Designing a minibinder against a ChsH2 rubredoxin-like zinc ribbon domain-containing protein from Bacillota

Target sequence: MENQNTIKTEDFWNPEHIVEKFWNGLAEGKVLARKCKECGAIEFPPHLACNECGYHETEWVELSGKGTLKSFVFTGILNARLELEDKGLKYVCGEVQLEEGPSINAVILGISKKKGREIEPKLPLPVKPVFYDMGRYTTLFFELDE

Starting binder, 70 residues: SRQMEILRPFIAIVEAYPDSNDVEDIKELYVIGSEVVSLGKKAIERGEIPEKDIKGVLEAAEIHASPLNQ

This is the structural model for those sequences.
Amino acid sequence: MENQNTIKTEDFWNPEHIVEKFWNGLAEGKVLARKCKECGAIEFPPHLACNECGYHETEWVELSGKGTLKSFVFTGILNARLELEDKGLKYVCGEVQLEEGPSINAVILGISKKKGREIEPKLPLPVKPVFYDMGRYTTLFFELDE
Amino acid sequence: SRQMEILRPFIAIVEAYPDSNDVEDIKELYVIGSEVVSLGKKAIERGEIPEKDIKGVLEAAEIHASPLNQ
Repeated sequence: MENQNTIKTEDFWNPEHIVEKFWNGLAEGKVLARKCKECGAIEFPPHLACNECGYHETEWVELSGKGTLKSFVFTGILNARLELEDKGLKYVCGEVQLEEGPSINAVILGISKKKGREIEPKLPLPVKPVFYDMGRYTTLFFELDE
Repeated sequence: SRQMEILRPFIAIVEAYPDSNDVEDIKELYVIGSEVVSLGKKAIERGEIPEKDIKGVLEAAEIHASPLNQ
């Protein structure tokens, strides 16, 4: 057995490299995902292996961050994000279909309860990424692409 | 199955990490939790594991992958 295969296998099962690059990407305004080298499935957040076909080699790809808000729920006492509440931000939690294929649940900024009631019958609606500085790290939120 | 061989190490990671407000844990558990959710749901859909056998791990992984817990 070659040392290269053993080293690559051990690196594959070490998620630190994936985690670090993903979050550093957000700090740089980049939406990084992994694409399967066998079946081409794009996975966001990035996965270590292809979850669609099970192939172990994936590669980094940059996504546009653009997508479509398919549905959302208002936040309440049991599902509020306290840091955003403390900042007085208006937001919902919604399903975003990224244009490159993956679907995720995310914070959508700028949607008060009043605005949420107004836009709900108009769904699906386009969204764009917001690289939001939480202070200790940058995270990915979205906002309506108006 | 190949999916289950990949899933077992990630399940162990999610189970080993308690809830944490440490930023580095939040970052790691978001990525790992997201993968466990994806693999676990596919394994259930494909009949590779009964839902009851993985339900607790999926619930924990969904908390870590939730946008409301970042």

All structures and binding outcomes described here were computed, not measured.

1. Predicted binding for the E28L variant was stronger than for the starting design. In the binder's second helix, glutamate had rested against target V19, whereas leucine only grazed it. The benefit may therefore have come from removing a charge beside a hydrophobic residue. E28L was carried forward.

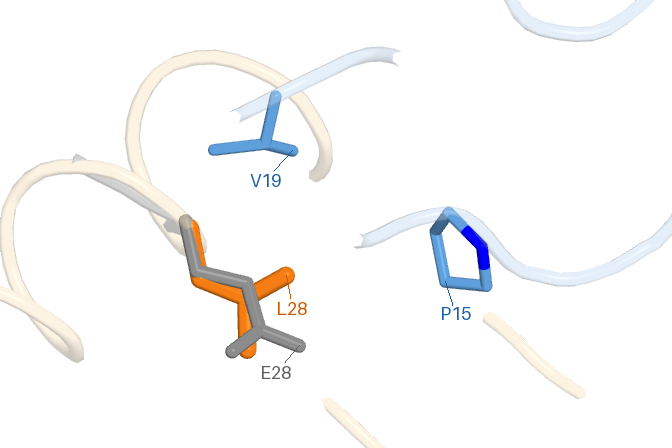
E28L near target P15 and V19, with the old side chain in gray, the new one in orange and target residues in blue. Each close-up shows one of several predicted models, with close polar atoms joined by dashes; the text counts only contacts that most of the models share.

2. The P9R variant's modelled affinity was higher than that of the best design so far. Proline, in the first helix, had made no lasting target contact, but arginine lay against target W13. Binder R2 and Q3 also gained contacts, although E35 and S38 lost some. A long, positive side chain suits an aromatic ring, and removing proline may also have steadied the helix. P9R was kept alongside E28L.

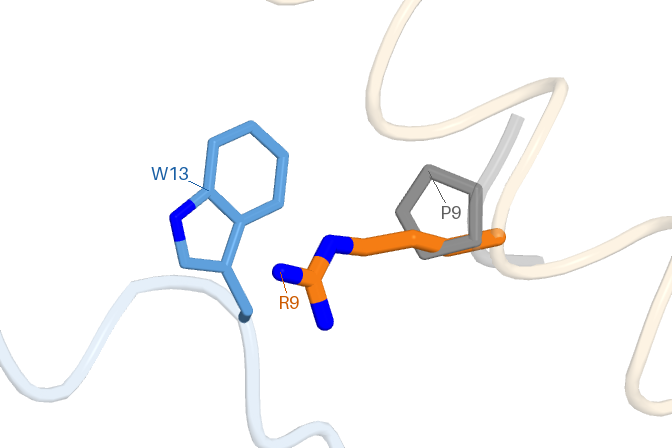
P9R beside target W13.

3. Against the target, H64N was predicted to perform worse than the best design so far, and it was dropped. Neither side chain, in the third helix, touched the target consistently. Binder E35 lost its hydrogen bond and packing with target N51, but the contacts did not reveal how this substitution caused that.

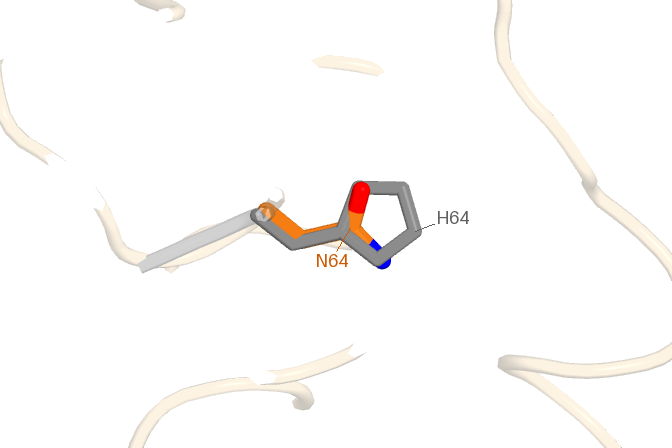
H64N, with no target residue close enough to be drawn.

4. Computed binding for S38D was weaker than for the best design so far. Aspartate preserved serine's hydrogen bond from the second helix to target N51, but brought a negative charge close to target E43. Repulsion probably outweighed the retained bond, and binder R2 and I6 lost packing as well. Serine stayed.

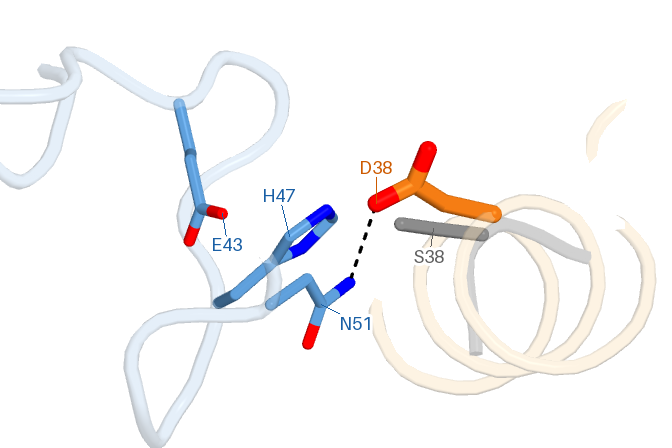
S38D among target E43, H47 and N51.

5. The F10S variant's predicted affinity was about the same as that of the best design so far. Phenylalanine in the first helix had packed against target P15 and L48, while serine merely brushed target W13. Binder I6 now reached L48 and binder I13 reached W13, perhaps compensating for the missing ring and other lost contacts. The substitution was not adopted at this stage.

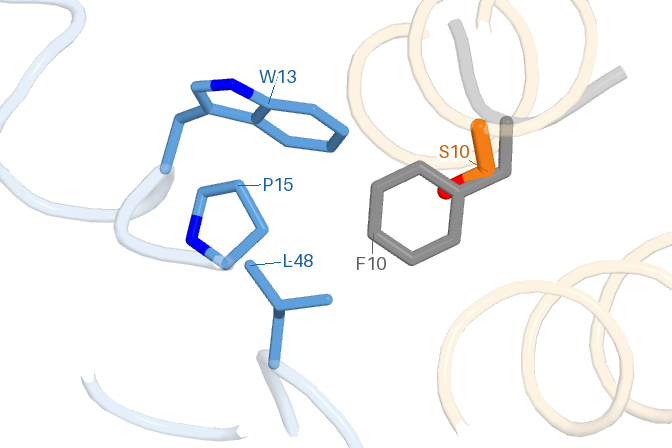
F10S near target W13, P15 and L48.

6. In the model, V31I performed on par with the best design so far. Isoleucine retained valine's contacts from the second helix to target V19 and F22, and added target P46. This hydrophobic patch accommodated the extra methyl group without a clear benefit, so the best design was unchanged.

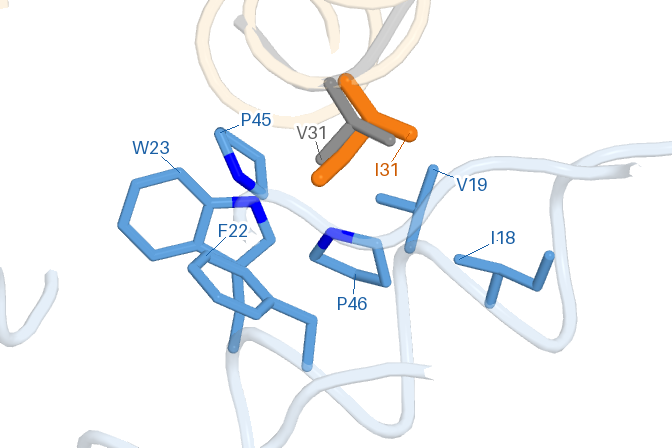
V31I among target I18, V19, F22, W23, P45 and P46.

7. Predicted binding for S34R/Q70N was far weaker than for the best design so far. In the second helix, arginine still touched target P45 but lacked serine's hydrogen bond to target H47. At the binder's C terminus, Q70 had formed backbone hydrogen bonds with target R81 and Y137, which asparagine scarcely reached. Binder E35 also lost its hold on target N51. Either substitution could have been responsible, and both were discarded.

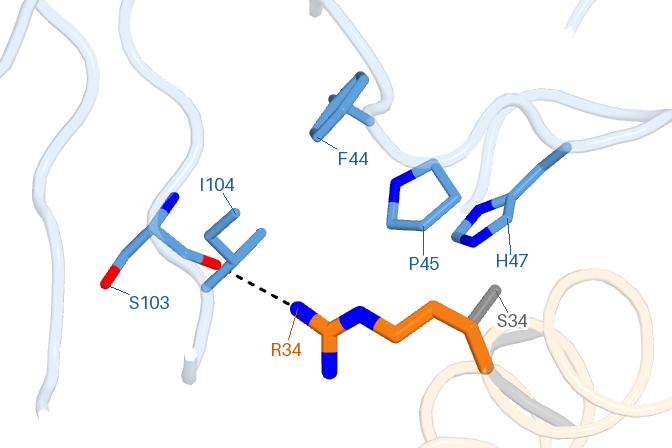
S34R near target F44, P45 and H47.

8. The R9E/Q70N variant's computed affinity was far below that of the best design so far. Binder position 9 lost its packing against target W13, and position 70 lost its bonds to target R81 and Y137. Neither new residue found a stable partner. Q70N had now featured in two large declines, but never alone, so its share was uncertain. Neither substitution was kept.

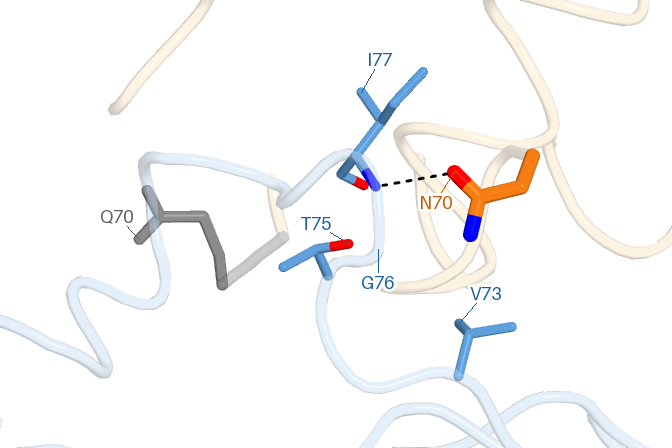
Q70N near target V73, T75, G76 and I77, with the old binder laid onto the new pose.

9. R2E/L68K was predicted to perform worse against the target than the best design so far. Near the binder's N terminus, glutamate retained arginine's contact with target H56 but not with F12. In the C-terminal loop, lysine touched target N105 in place of leucine's partners T75, N79 and C93, and binder P67 lost its backbone bond to target R81. Packing had thinned at both ends, leaving the cause unresolved, and the pair was set aside.

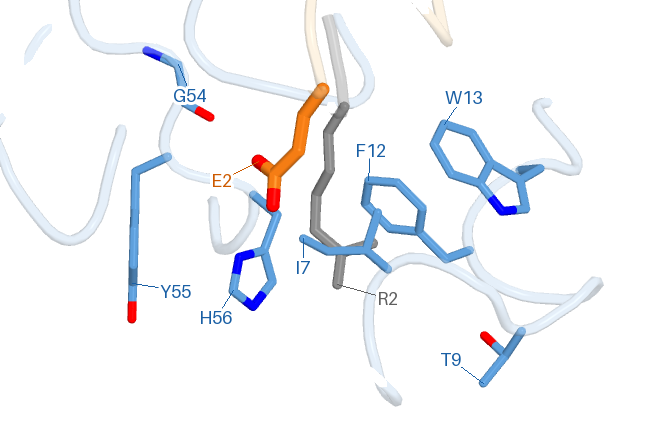
R2E near target F12, W13, G54 and H56.

10. Modelled binding for I6L was level with the best design so far. Isoleucine in the first helix had contacted target F12, W13 and A49, whereas leucine contacted W13 and L48. One hydrophobic arrangement apparently served as well as the other, and isoleucine was retained.

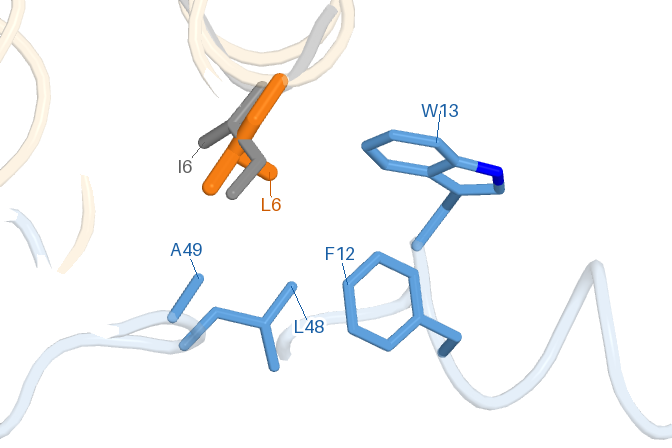
I6L among target F12, W13, L48 and A49.

11. The R9S variant's predicted affinity was lower than that of the best design so far. Serine did not maintain arginine's contact with target W13. Binder E5 also lost W13, and binder E35 lost target N51. Since serine had not restored proline's constraint on the helix, the result suggested that arginine's side chain contributed in its own right. R9 remained.

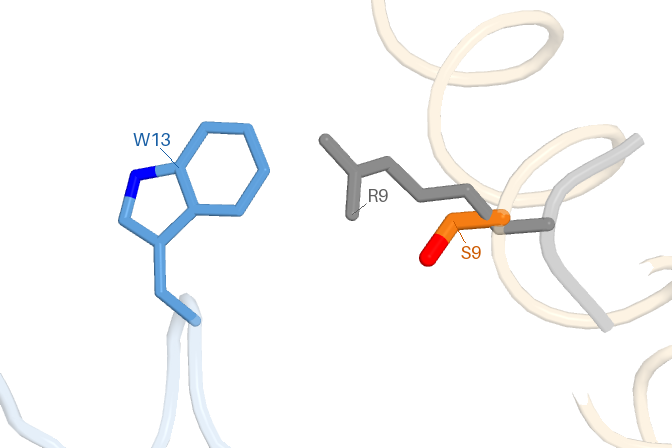
R9S beside target W13.

12. By prediction, E35Q performed worse than the best design so far. From the second helix, glutamate had packed against target H47, L48 and N51, and hydrogen-bonded to N51 and the L48 backbone. Glutamine kept those bonds and added one to the target A49 backbone, but packed only against H47. The lost packing or charge may have mattered more than the extra bond, so glutamate stayed.

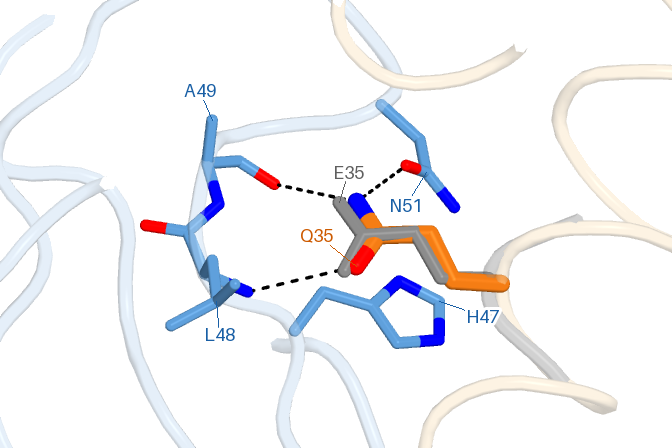
E35Q among target H47, L48, A49 and N51.

13. Computed binding for L68E was weaker than for the best design so far. Glutamate in the C-terminal loop still touched target N79 and C93 but lost T75, while binder E35 again lost target N51. A hydrophobic side chain probably suited this site better than a carboxylate, which is costly to shield from water. Leucine was retained.

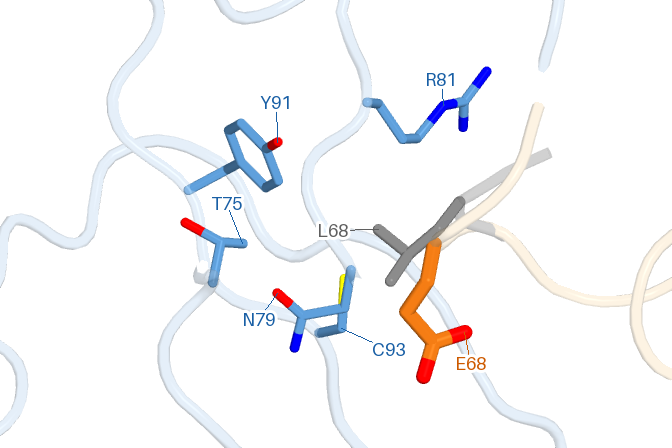
L68E among target T75, N79, R81, Y91 and C93.

14. The R9E/P67V variant's modelled affinity was far lower than that of the best design so far. This time glutamate at binder position 9 did touch target W13. In the C-terminal loop, proline had packed against target C93, N105 and A106 and made a backbone bond to R81, but valine only skimmed R81. Binder L68 lost target N79 too. Proline's ring may have held the loop in shape, although R9E could also have contributed. Both substitutions were dropped.

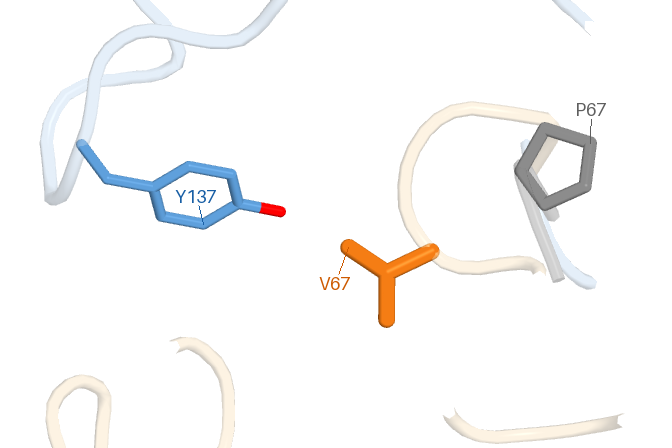
P67V near target Y137, with the old binder laid onto the new pose.

15. Against the target, E35N was expected to perform worse than the best design so far. Asparagine still touched target H47, but replaced glutamate's hydrogen bonds to target L48 and N51 with one to the P46 backbone. Binder S34 also lost its bond to H47. Together with E35Q, this suggested that the site favored both glutamate's reach and its charge. E35 was kept.

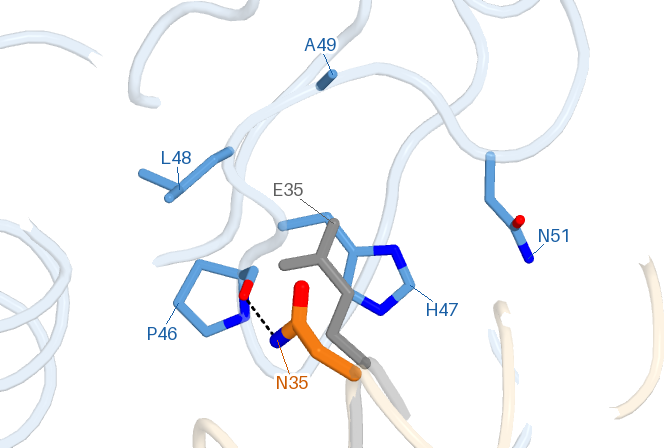
E35N among target P46, H47, L48, A49 and N51.

16. Predicted binding for R9Q/I26L was weaker than for the best design so far. Glutamine, like arginine, lay against target W13. In the second helix, leucine gave up isoleucine's faint contacts with target R136 and Y137, and binder N21 lost its backbone bond to R136. Touching W13 was evidently no guarantee, though the decline could not be assigned to either substitution. Neither was carried forward.

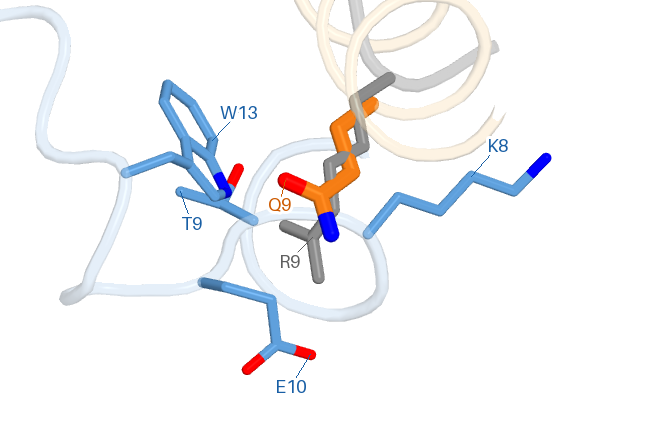
R9Q near target K8, T9, E10 and W13.

17. The F10S/V31I variant's computed affinity was higher than that of the best design so far. As in the single variants, serine gave up phenylalanine's packing on target P15 and L48, binder I6 and I13 gained target L48 and W13 respectively, and I31 reached target P46. F10S alone had cost binder position 31 its contact with target F22, but here that contact survived. The larger isoleucine may thus have complemented the smaller serine. Neither substitution had helped alone, and they were adopted together.

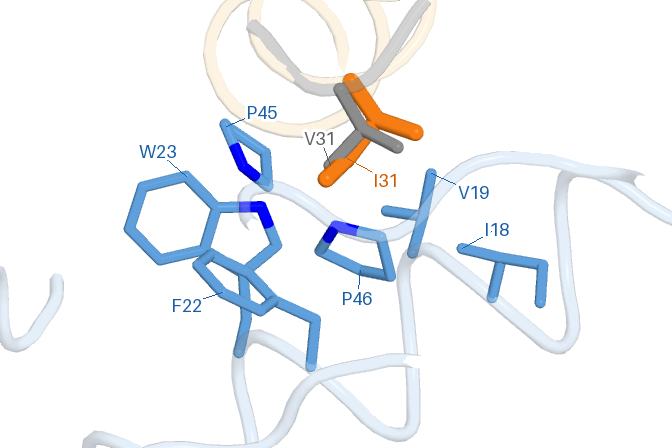
V31I in the F10S/V31I design, among target I18, V19, F22, W23, P45 and P46.

18. In the model, K42L performed worse than the best design so far. Leucine in the second helix still packed against target N51 but could not replace lysine's salt bridge to target E52. Binder Q3 and E35 also lost hydrogen bonds to N51. The positive charge probably helped secure this target loop, and lysine stayed.

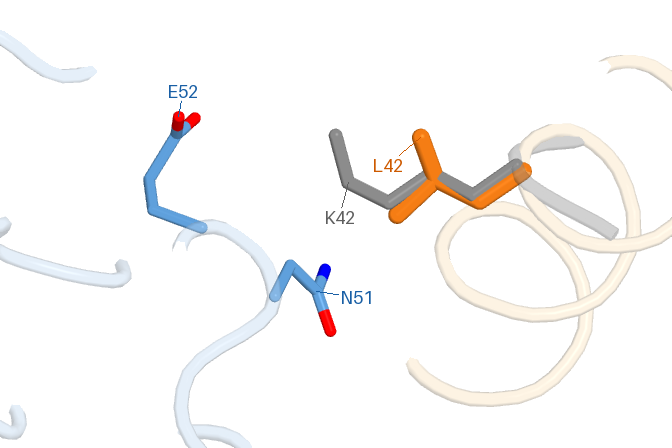
K42L beside target N51 and E52.

The best design overall was design 17, carrying P9R/F10S/E28L/V31I. It was predicted to bind far better than the starting design, with a confidently modelled interface.

Final binder: SRQMEILRRSIAIVEAYPDSNDVEDIKLLYIIGSEVVSLGKKAIERGEIPEKDIKGVLEAAEIHASPLNQ

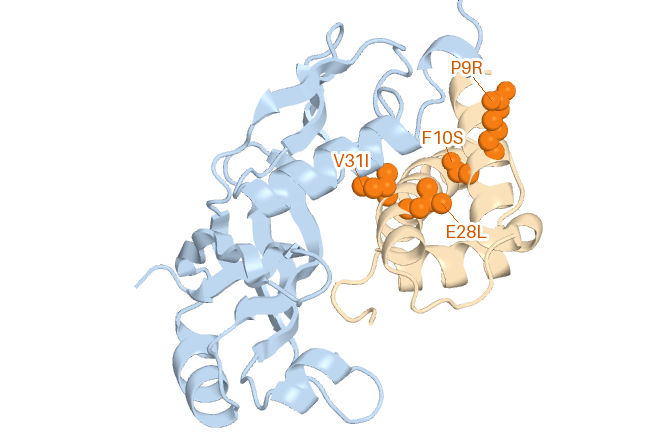
The whole final complex, with the target in pale blue, the binder in pale orange and side chains that differ from the start as orange spheres.

For this target, the predictions favored a second helix that combined hydrophobic packing with specific polar contacts. Binder Y30 and I31 covered the patch formed by target V19, F22, W23, P45 and P46, and leucine was preferred to glutamate at nearby binder position 28. Along the target loop from H47 to E52, the preferred binder residues were glutamate at 35, neutral serine at 38 and positive lysine at 42, while S34 hydrogen-bonded to H47. Loss of the bond between binder E35 and target N51 recurred in many designs predicted to be weaker.

In the first helix, the predictions favored arginine at position 9, which in the final model lay against target W13 and formed a salt bridge with target E10. Position 6 accepted either isoleucine or leucine, and serine at 10 helped only together with isoleucine at 31. In the C-terminal loop, they favored hydrophobic L68 against target N79 and C93, with P67 beside it against target N105 and A106.

The predictions argued against an acid near target E43, an amide at binder position 35, serine at 9, glutamate at 68, loss of the charge at 42, and H64N despite its lack of target contact. R2E, R9E, R9Q, I26L, S34R, P67V, L68K and Q70N also warranted caution, although each was tried only as part of a pair.